# Side-chain swaps in a nanobody against MazF

The target is the transcriptional modulator of MazE/toxin, MazF, from Methanosarcinaceae.

Target sequence: MVHKGNIVIIPFPFTDNNNTKLRPAIAVSDQMRQDVILCQVTFRKPADNCAVWFSDSDLSEGALRQGSWIRVNKIFTMDSSNILKIIGTVHIKKQKEIQDKLLKLFL

Starting nanobody, numbered sequentially along the chain: QVQLVESGGGLVQPGGSLRLSCAASRSSPSIVIRGWYRQAPGKERESVASHDSDGTLKYADSVKGRFTISRDNAKNTVYLQMNSLKPEDTAVYYCTTVDLREMLLSWGQGTQVTVSS

Folding the sequences together gives this model.
């Protein structure tokens, strides 16, 4: 079951016949039946001001190869069956930072 | 890039057994075999025996007690032992791997299992 703060691996929306490109994402909701709300994670700093940086020190579980950016404006819903693996969890302080930035998009 | 080859399918009578194999071209800590999936004609692909996103091994309710997954890490191979086969088990069976370093999900070509009298 996926929970808020889980860093996950998901398939890219477009799939070829033999291989599917994968992307990291972070859960910004708990699982709601089969649905989870995710934000895109990227290794490159986005040009906009809608991202939260995080690194290995922000994890309560798992490990990262490098620091990454959580794009709160790249938000989407996914069926949990398409989530391939949980690779980490950000700790509660970072979760609150993400939530605050996400909320600002609507205020 | 990981290459996958499924084998061991065939025609079998109800109540029979088959053992499927899925061989990966290499292994490393970054390669995670998700498990086995199947697709019957006219139906959507479904999980048969696979690791959930949290790493827990799950069997579909329709195969519990009849199917068993196992691994041989030295051969980079995952197996599916299928016992007490039923006609509704007829499908193409696939295995998949996730390569977390290359960020790729790879599928094999599949192996046909047909259960009929």
């Amino acid at each position: 079951m996926v929970h808020k703060g889980n860093i996950v691996i998901i398939p890219f929306p477009f799939t070829d016949n033999n291989n599917t490109k994968l992307r990291p994402a972070i859960a910004v909701s708990d699982q709601m039946r089969q649905d989870v709300i995710l934000c895109q994670v990227t290794f490159r700093k986005p040009a906009d001001n809608c991202a939260v940086w995080f690194s290995d020190s922000d994890l309560s579980e798992g490990a990262l190869r490098q620091g990454s950016w959580i794009r709160v404006n790249k938000i989407f819903t996914m069926d949990s069956s398409n989530i391939l693996k949980i690779i980490g969890t950000v700790h509660i302080k970072k979760q609150k930072e993400i939530q605050d930035k996400l909320l600002k998009l609507f205020l | 890039q990981v290459q996958l080859v499924e084998s061991g399918g065939g025609l079998v009578q109800p109540g029979g057994s088959l053992r499927l194999s899925c061989a990966a071209s290499r292994s490393s800590p970054s390669i995670v075999i998700r498990g086995w999936y199947r697709q019957a004609p006219g139906k959507e692909r479904e999980s048969v025996a696979s690791h959930d996103s949290d790493g827990t091994l799950k069997y579909a309710d329709s195969v519990k007690g009849r199917f068993t997954i196992s691994r041989d890490n030295a051969k980079n191979t995952v197996y599916l032992q299928m016992n007490s086969l039923k006609p509704e088990d007829t499908a193409v069976y696939y295995c998949t791997t996730v390569d977390l370093r290359e960020m790729l999900l790879s599928w094999g070509q599949g192996t046909q299992v047909t259960v009929s009298s």

Every structure and effect on binding here is a computed best guess, not a measurement.

## Trial 1: D54I

D54I appears inconsequential for predicted binding. It trades an acidic side chain in CDR2 for a branched hydrophobic one, but neither version settles convincingly on the target, so there are no reliable contacts to compare. The starting design remains the incumbent.

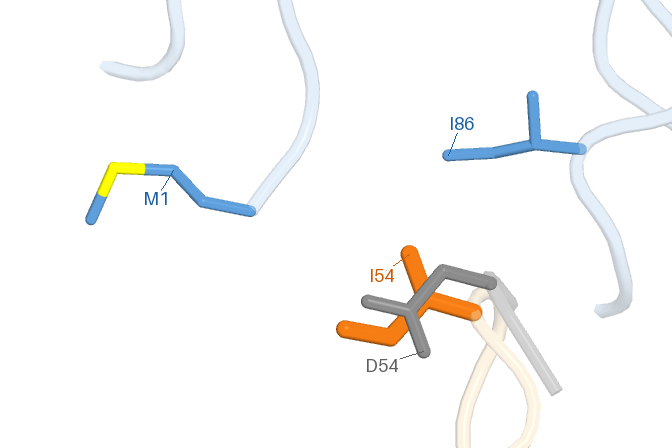
D54I beside target M1 and I86, with the old side chain in gray, the new one in orange and target residues in blue. Only one of the repeated predictions is pictured each time, with dashes for its possible hydrogen bonds; the text goes by what most predictions agree on, which may be fewer bonds.

## Trial 2: D54R+M103F+L104S+L105K

Where D54R+M103F+L104S+L105K is made, the nanobody's predicted affinity slips. The charge at 54 reverses, while a greasy stretch of CDR3 acquires a ring, a hydroxyl and a positive charge. With the binding mode still undefined, we cannot say which swap hurts, and none is kept.

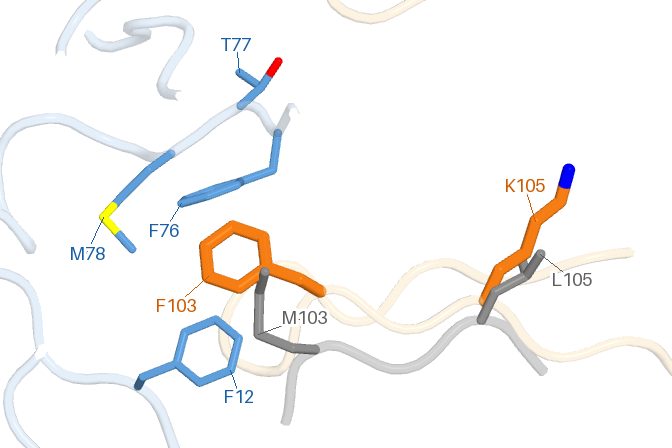
M103F and L105K near target F12, F76, T77 and M78, with the old binder laid onto the new pose.

## Trial 3: L104T+L105M

Against the target, the L104T+L105M form is predicted to perform worse than the incumbent. One CDR3 leucine becomes smaller and more polar, the other a flexible methionine. Neither design has a trustworthy placement that would explain the loss, and the leucines stay.

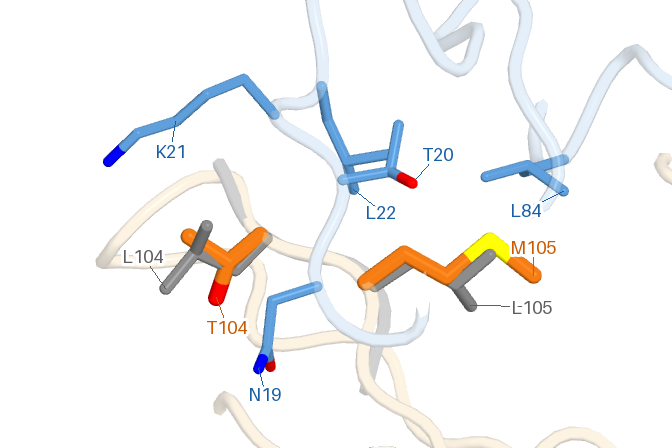
L104T and L105M with target N19, T20, K21, L22 and L84.

## Trial 4: L104D+L105Y

There is reason to expect that L104D+L105Y makes binding weaker. The same leucines now give way to a carboxylate and a bulky phenol. Losing aliphatic surface may matter, but without a settled complex that is only a guess. The incumbent holds.

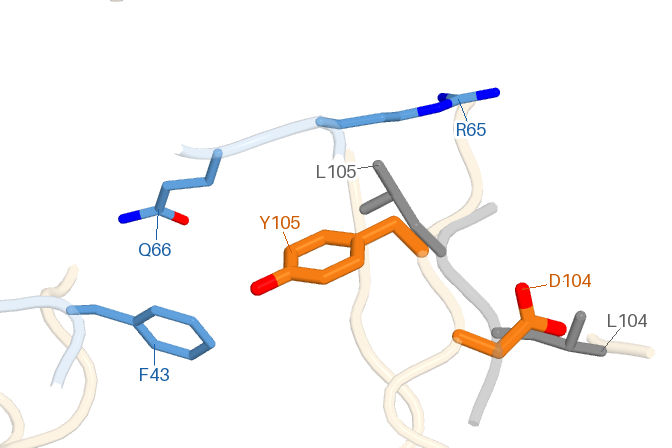
L104D and L105Y near target F43, R65 and Q66, with the old binder superposed on the new pose.

## Trial 5: S53K+R101L+L104F+L105I

What S53K+R101L+L104F+L105I does, basically, is reduce predicted binding. CDR2 gains a positive charge, while CDR3 loses one and has its hydrophobic side chains reshaped. The docking remains too uncertain to assign a cause, and the set is dropped.

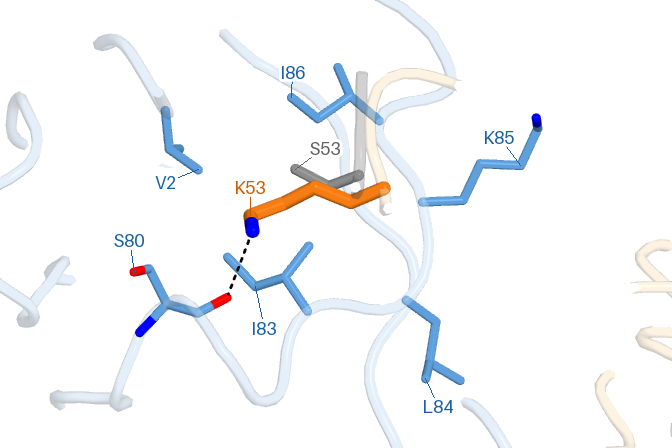
S53K among target V2, S80, I83, L84, K85 and I86.

## Trial 6: S106N

S106N appears to make no real difference to modelled binding. Serine and asparagine are both small hydrogen-bonding residues, so this is a mild change at the end of CDR3. The nanobody still finds no definite site, and the starting design stays.

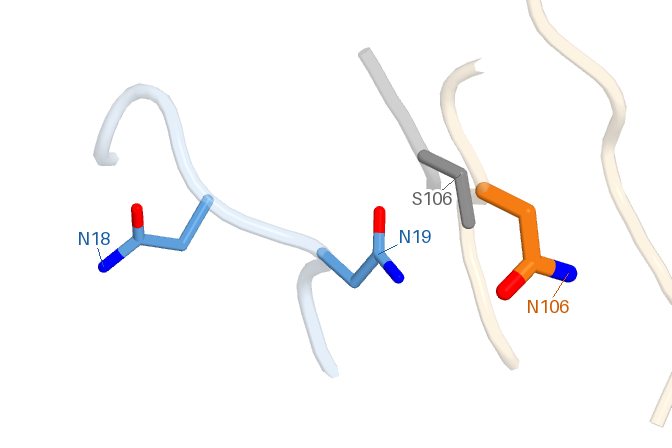
S106N next to target N18 and N19.

## Trial 7: S53R+V98I+L100M

Where S53R+V98I+L100M is made, predicted affinity climbs, and we now have an interface to read. In CDR2, R53 hydrogen-bonds to the backbone of target S80 and I83 and lies against I83. In CDR3, M100 rests on target I9 and K85, while I98 just grazes target L84.

A long side chain at 53 plausibly reaches backbone that serine cannot, and methionine suits the nonpolar surface of an isoleucine and a lysine stem. The swaps arrive together, though, so none can claim the credit. All three enter the new incumbent.

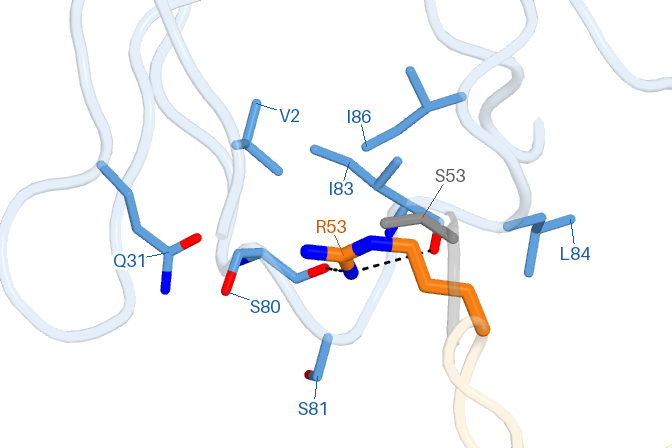
S53R with target V2, Q31, S80, S81, I83, L84 and I86.

## Trial 8: M100L+L105M

Against the target, the M100L+L105M form is computed to perform on a par with the incumbent. M105 keeps leucine's main-chain hydrogen bond and packing with target T20, and extends to target L22 and L84. L100 holds on to target K85 but lets go of I9. Binder R53 also picks up packing against target S80 and K85 and a main-chain bond with I86.

The gains and the loss may cancel; added contacts evidently need not improve a design. Neither swap is kept.

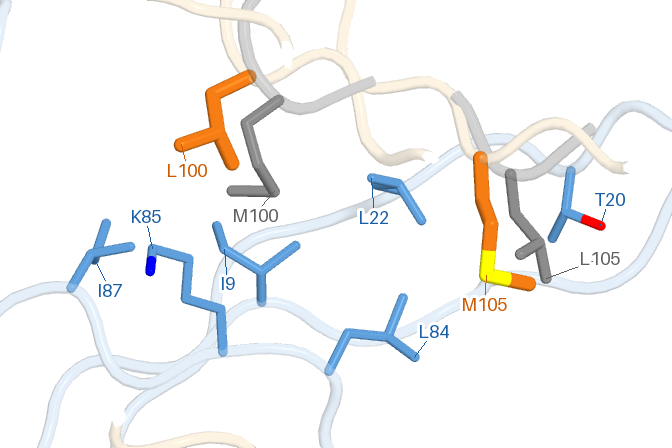
M100L and L105M against target I9, T20, L22, L84, K85 and I87.

## Trial 9: I98V+L105P

There is reason to expect that I98V+L105P makes binding much weaker. The variant no longer docks in a defined way. In the incumbent, L105 pairs its backbone with that of target T20, a strand residue. Proline has no amide hydrogen and fits poorly into strand pairing, so it is a likelier culprit than trimming I98, which only brushes target L84. The incumbent stands.

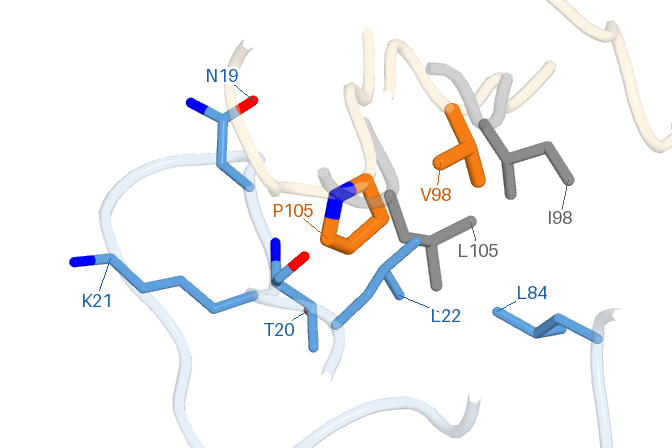
I98V and L105P near target N19, T20, K21, L22 and L84, with the variant laid onto the earlier design's pose.

## Trial 10: R53K+L104I

What R53K+L104I does is boost predicted binding. K53 retains the hydrogen bond to the backbone of target S80 and gives up the one to I83, but it now lies along target V2, I83, K85 and I86 and pairs its main chain with I86. In CDR3, residue 104 shifts from target K21 to N19, I98 gains target L22, and M100 loses target K85.

The slimmer lysine may seat CDR2 more snugly, and β-branched isoleucine may favor an extended CDR3. Their effects cannot be separated, and both are carried forward.

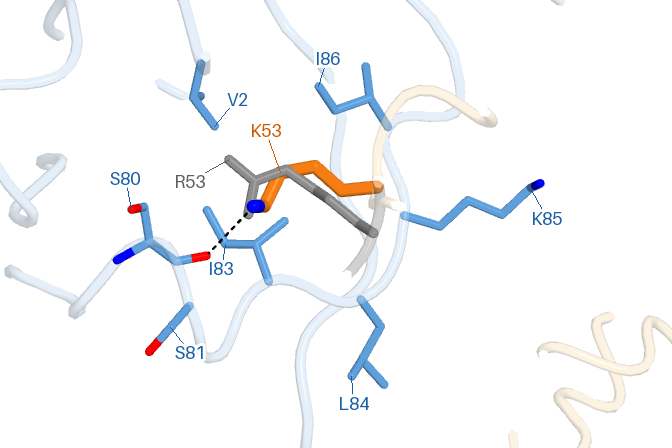
R53K amid target V2, S80, S81, I83, L84, K85 and I86.

## Trial 11: I98A+R101L+I104M+L105Y

I98A+R101L+I104M+L105Y appears severely detrimental to predicted binding, and the complex loses its definition. Alanine is probably too short to replace I98 against target L22 and L84, while tyrosine may crowd the spot where L105 meets target T20 and L22. The other swaps alter I104, which leans on target N19, and R101, which hardly reaches target R65. Any of them could contribute, and all are discarded.

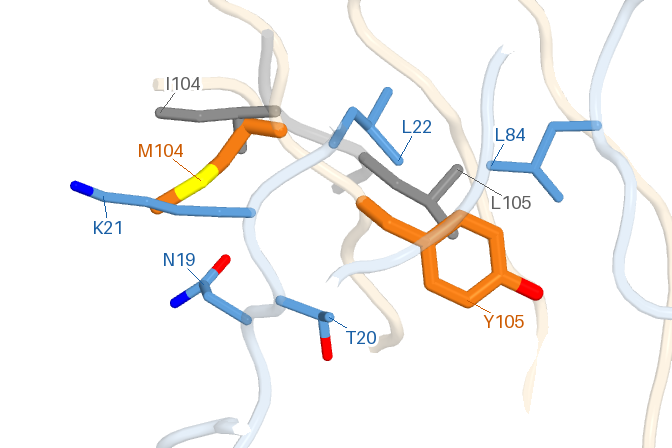
I104M and L105Y with target N19, T20, K21, L22 and L84.

## Trial 12: K53E+M103L

Where K53E+M103L is made, modelled affinity falls sharply. Binder M103 spans target I9, L22 and R23, whereas leucine keeps only the packing and main-chain bond with L22. Binder M100 also leaves target I9 for K85. E53 preserves much of lysine's footprint but loses target V2 and S80, and both it and binder D54 hydrogen-bond to the backbone of target M1.

Uncovering the hydrophobic I9 is an attractive explanation, although the charge reversal cannot be cleared. K53 and M103 stay.

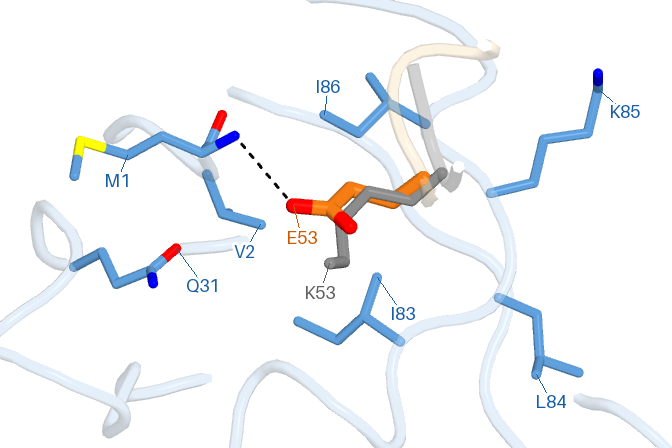
K53E with target M1, V2, Q31, I83, L84, K85 and I86.

## Trial 13: R34Y

Against the target, the R34Y form is predicted to perform better than the incumbent. This CDR1 arginine only skims target L84, and the tyrosine makes no consistent target contact, so the benefit looks indirect. Binder I33 now presses on target K85, binder D52 forms a salt bridge with that lysine, and framework W107 hydrogen-bonds to target T20. Meanwhile, binder K53 gives up target V2, S80 and I83.

Removing a positive charge may make it easier for K85 to approach, or the ring may support the neighboring loops. Either way the gain belongs to this swap, and Y34 joins the incumbent.

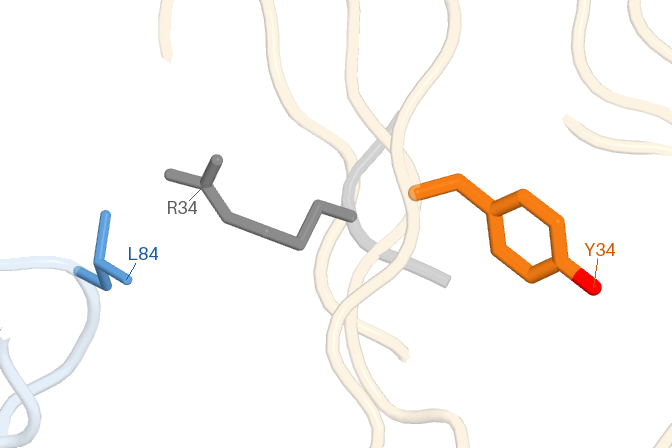
R34Y beside target L84.

## Trial 14: D54E+M103I

There is reason to expect that D54E+M103I makes binding far weaker. Both swaps look conservative, yet no dependable complex survives. Binder D54 is at the fringe of target K85, whereas M103 is well engaged with target I9, L22 and R23. As with leucine, a shorter, branched side chain at 103 probably cannot reproduce methionine's reach, though the longer acid at 54 may also cost something. The incumbent is unchanged.

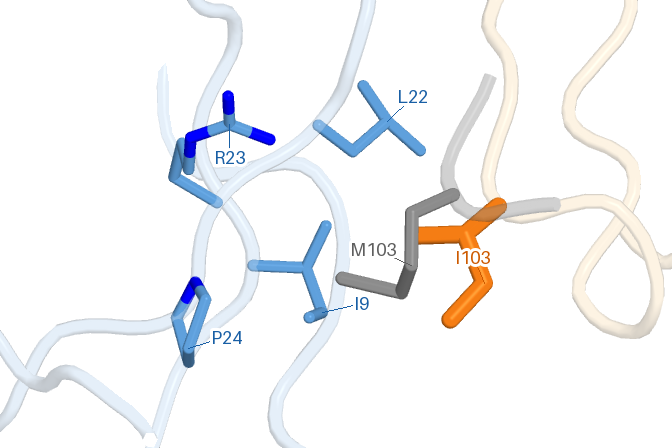
M103I against target I9, L22, R23 and P24.

## Trial 15: I98V+M100L+I104T+L105M

What I98V+M100L+I104T+L105M does, basically, is strengthen predicted binding. V98 draws back from target L22 and L84, while M105 covers both and keeps the main-chain bond with target T20. L100 contacts target K85 as well as I9, T104 stays against target N19, and binder D54 gains a salt bridge to K85.

Methionine seems to take over the patch that residue 98 vacates, and threonine offers a polar, still β-branched neighbor for asparagine. Background evidently matters: L104T+L105M loses in trial 3, and M100L+L105M is neutral in trial 8. Here the whole set passes into the incumbent.

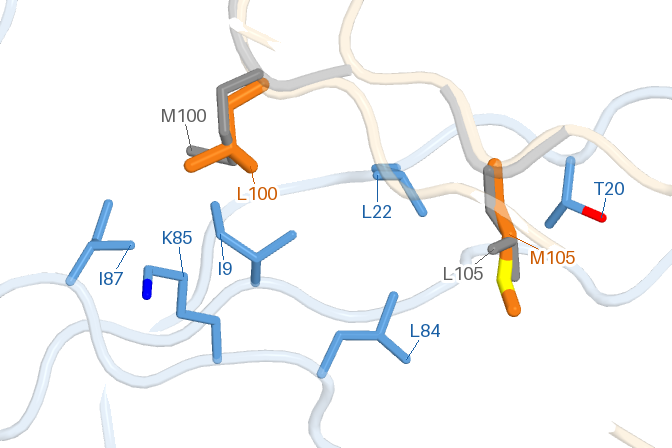
M100L and L105M with target I9, T20, L22, L84, K85 and I87.

## Trial 16: D54V+V98T+S106R

D54V+V98T+S106R appears strongly detrimental to computed binding. Valine at 54 removes a salt bridge to target K85. S106 hydrogen-bonds to target N19, whereas arginine merely grazes N18 and N19. T98 remains at the edge of target L22 and L84, bringing a hydroxyl to a greasy patch, and binder M105 loses its hold on L22. The lost polar bonds and looser packing plausibly add up, and the variant is set aside.

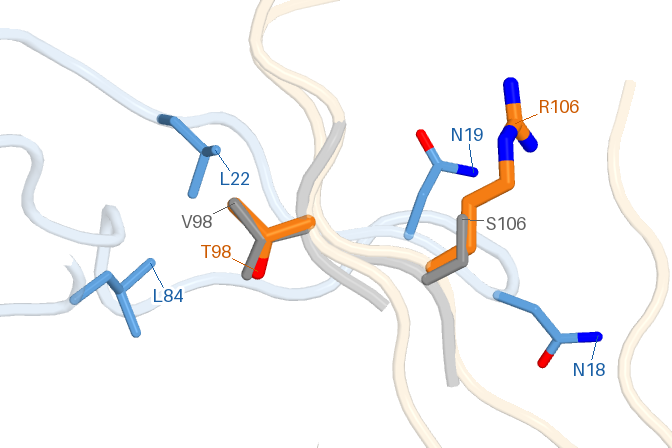
V98T and S106R near target N18, N19, L22 and L84.

## Trial 17: L100K+M103D+T104K

Where L100K+M103D+T104K is made, predicted affinity drops steeply, and the nanobody's placement becomes uncertain. L100 and M103 both cover target I9, so charged replacements would presumably have to shed water against a nonpolar surface. K104 adds another charge where threonine meets target N19. The incumbent remains.

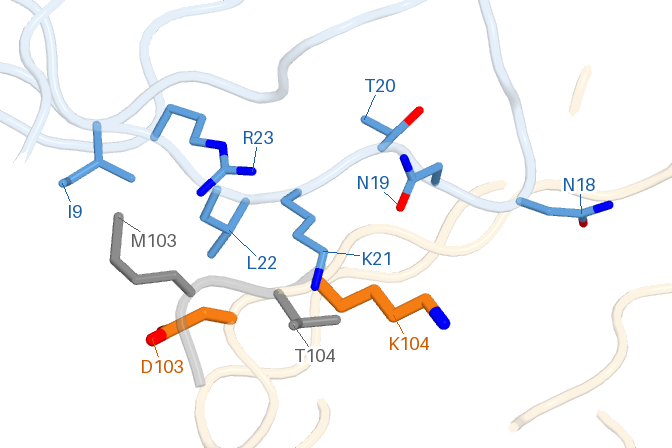
M103D and T104K with target I9 and the stretch from N18 to R23.

## Trial 18: L100K+M105F+S106A

Against the target, the L100K+M105F+S106A form is expected to perform far worse than the incumbent. With no credible complex, we can reason only from the old contacts. Lysine again replaces a hydrophobic partner of target I9, rigid phenylalanine may fit target L22 and L84 less well than methionine, and alanine lacks the hydroxyl to bond with target N19. None is retained.

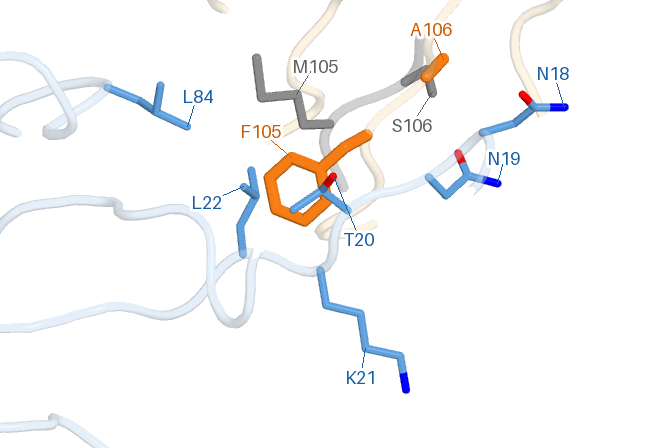
M105F and S106A near target N18 to L22 and L84, with the variant superposed on the earlier design's pose.

## The resulting design

The best design overall comes from trial 15. It differs from the start by R34Y+S53K+L104T+L105M, positions 98 and 100 having returned to their original residues. It is predicted to bind far better than the start, through a confidently modelled interface.

Final sequence: QVQLVESGGGLVQPGGSLRLSCAASRSSPSIVIYGWYRQAPGKERESVASHDKDGTLKYADSVKGRFTISRDNAKNTVYLQMNSLKPEDTAVYYCTTVDLREMTMSWGQGTQVTVSS

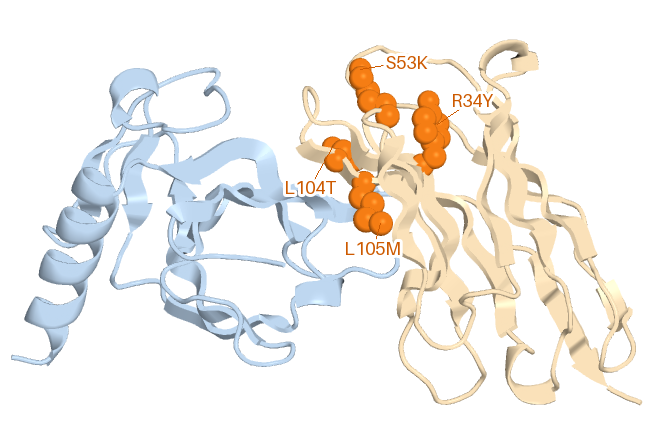
The whole final complex, with the target in pale blue, the binder in pale orange and side chains that differ from the start as orange spheres.

## What this target wants from a binder

The predictions favor an extended CDR3 that pairs with the target's backbone: binder M103 with target L22, M105 with T20, and the adjoining framework W107 with N18. Around that pairing they favor aliphatic side chains, with methionine at 103 to span target I9, L22 and R23, leucine or methionine at 100 for I9, and methionine or leucine at 105, where methionine reaches both L22 and L84. Valine or isoleucine serves at 98.

Target N19 is best matched by compact neighbors, threonine or isoleucine at 104 and serine at 106, with binder Q1 also hydrogen-bonding to it. Target K85 is held by binder I33 and L100 and neutralized by D52 and D54. Tyrosine is favored over arginine at 34, the only gain traced to a single swap, and a long basic residue at 53 accompanies other gains.

The predictions disfavor charges at 100 and 103, branched replacements for M103, proline or aromatic rings at 105, glutamate at 53, and giving up D54 or S106 once the interface has formed. Those warnings all come from combined swaps, so each is an inference about the individual position.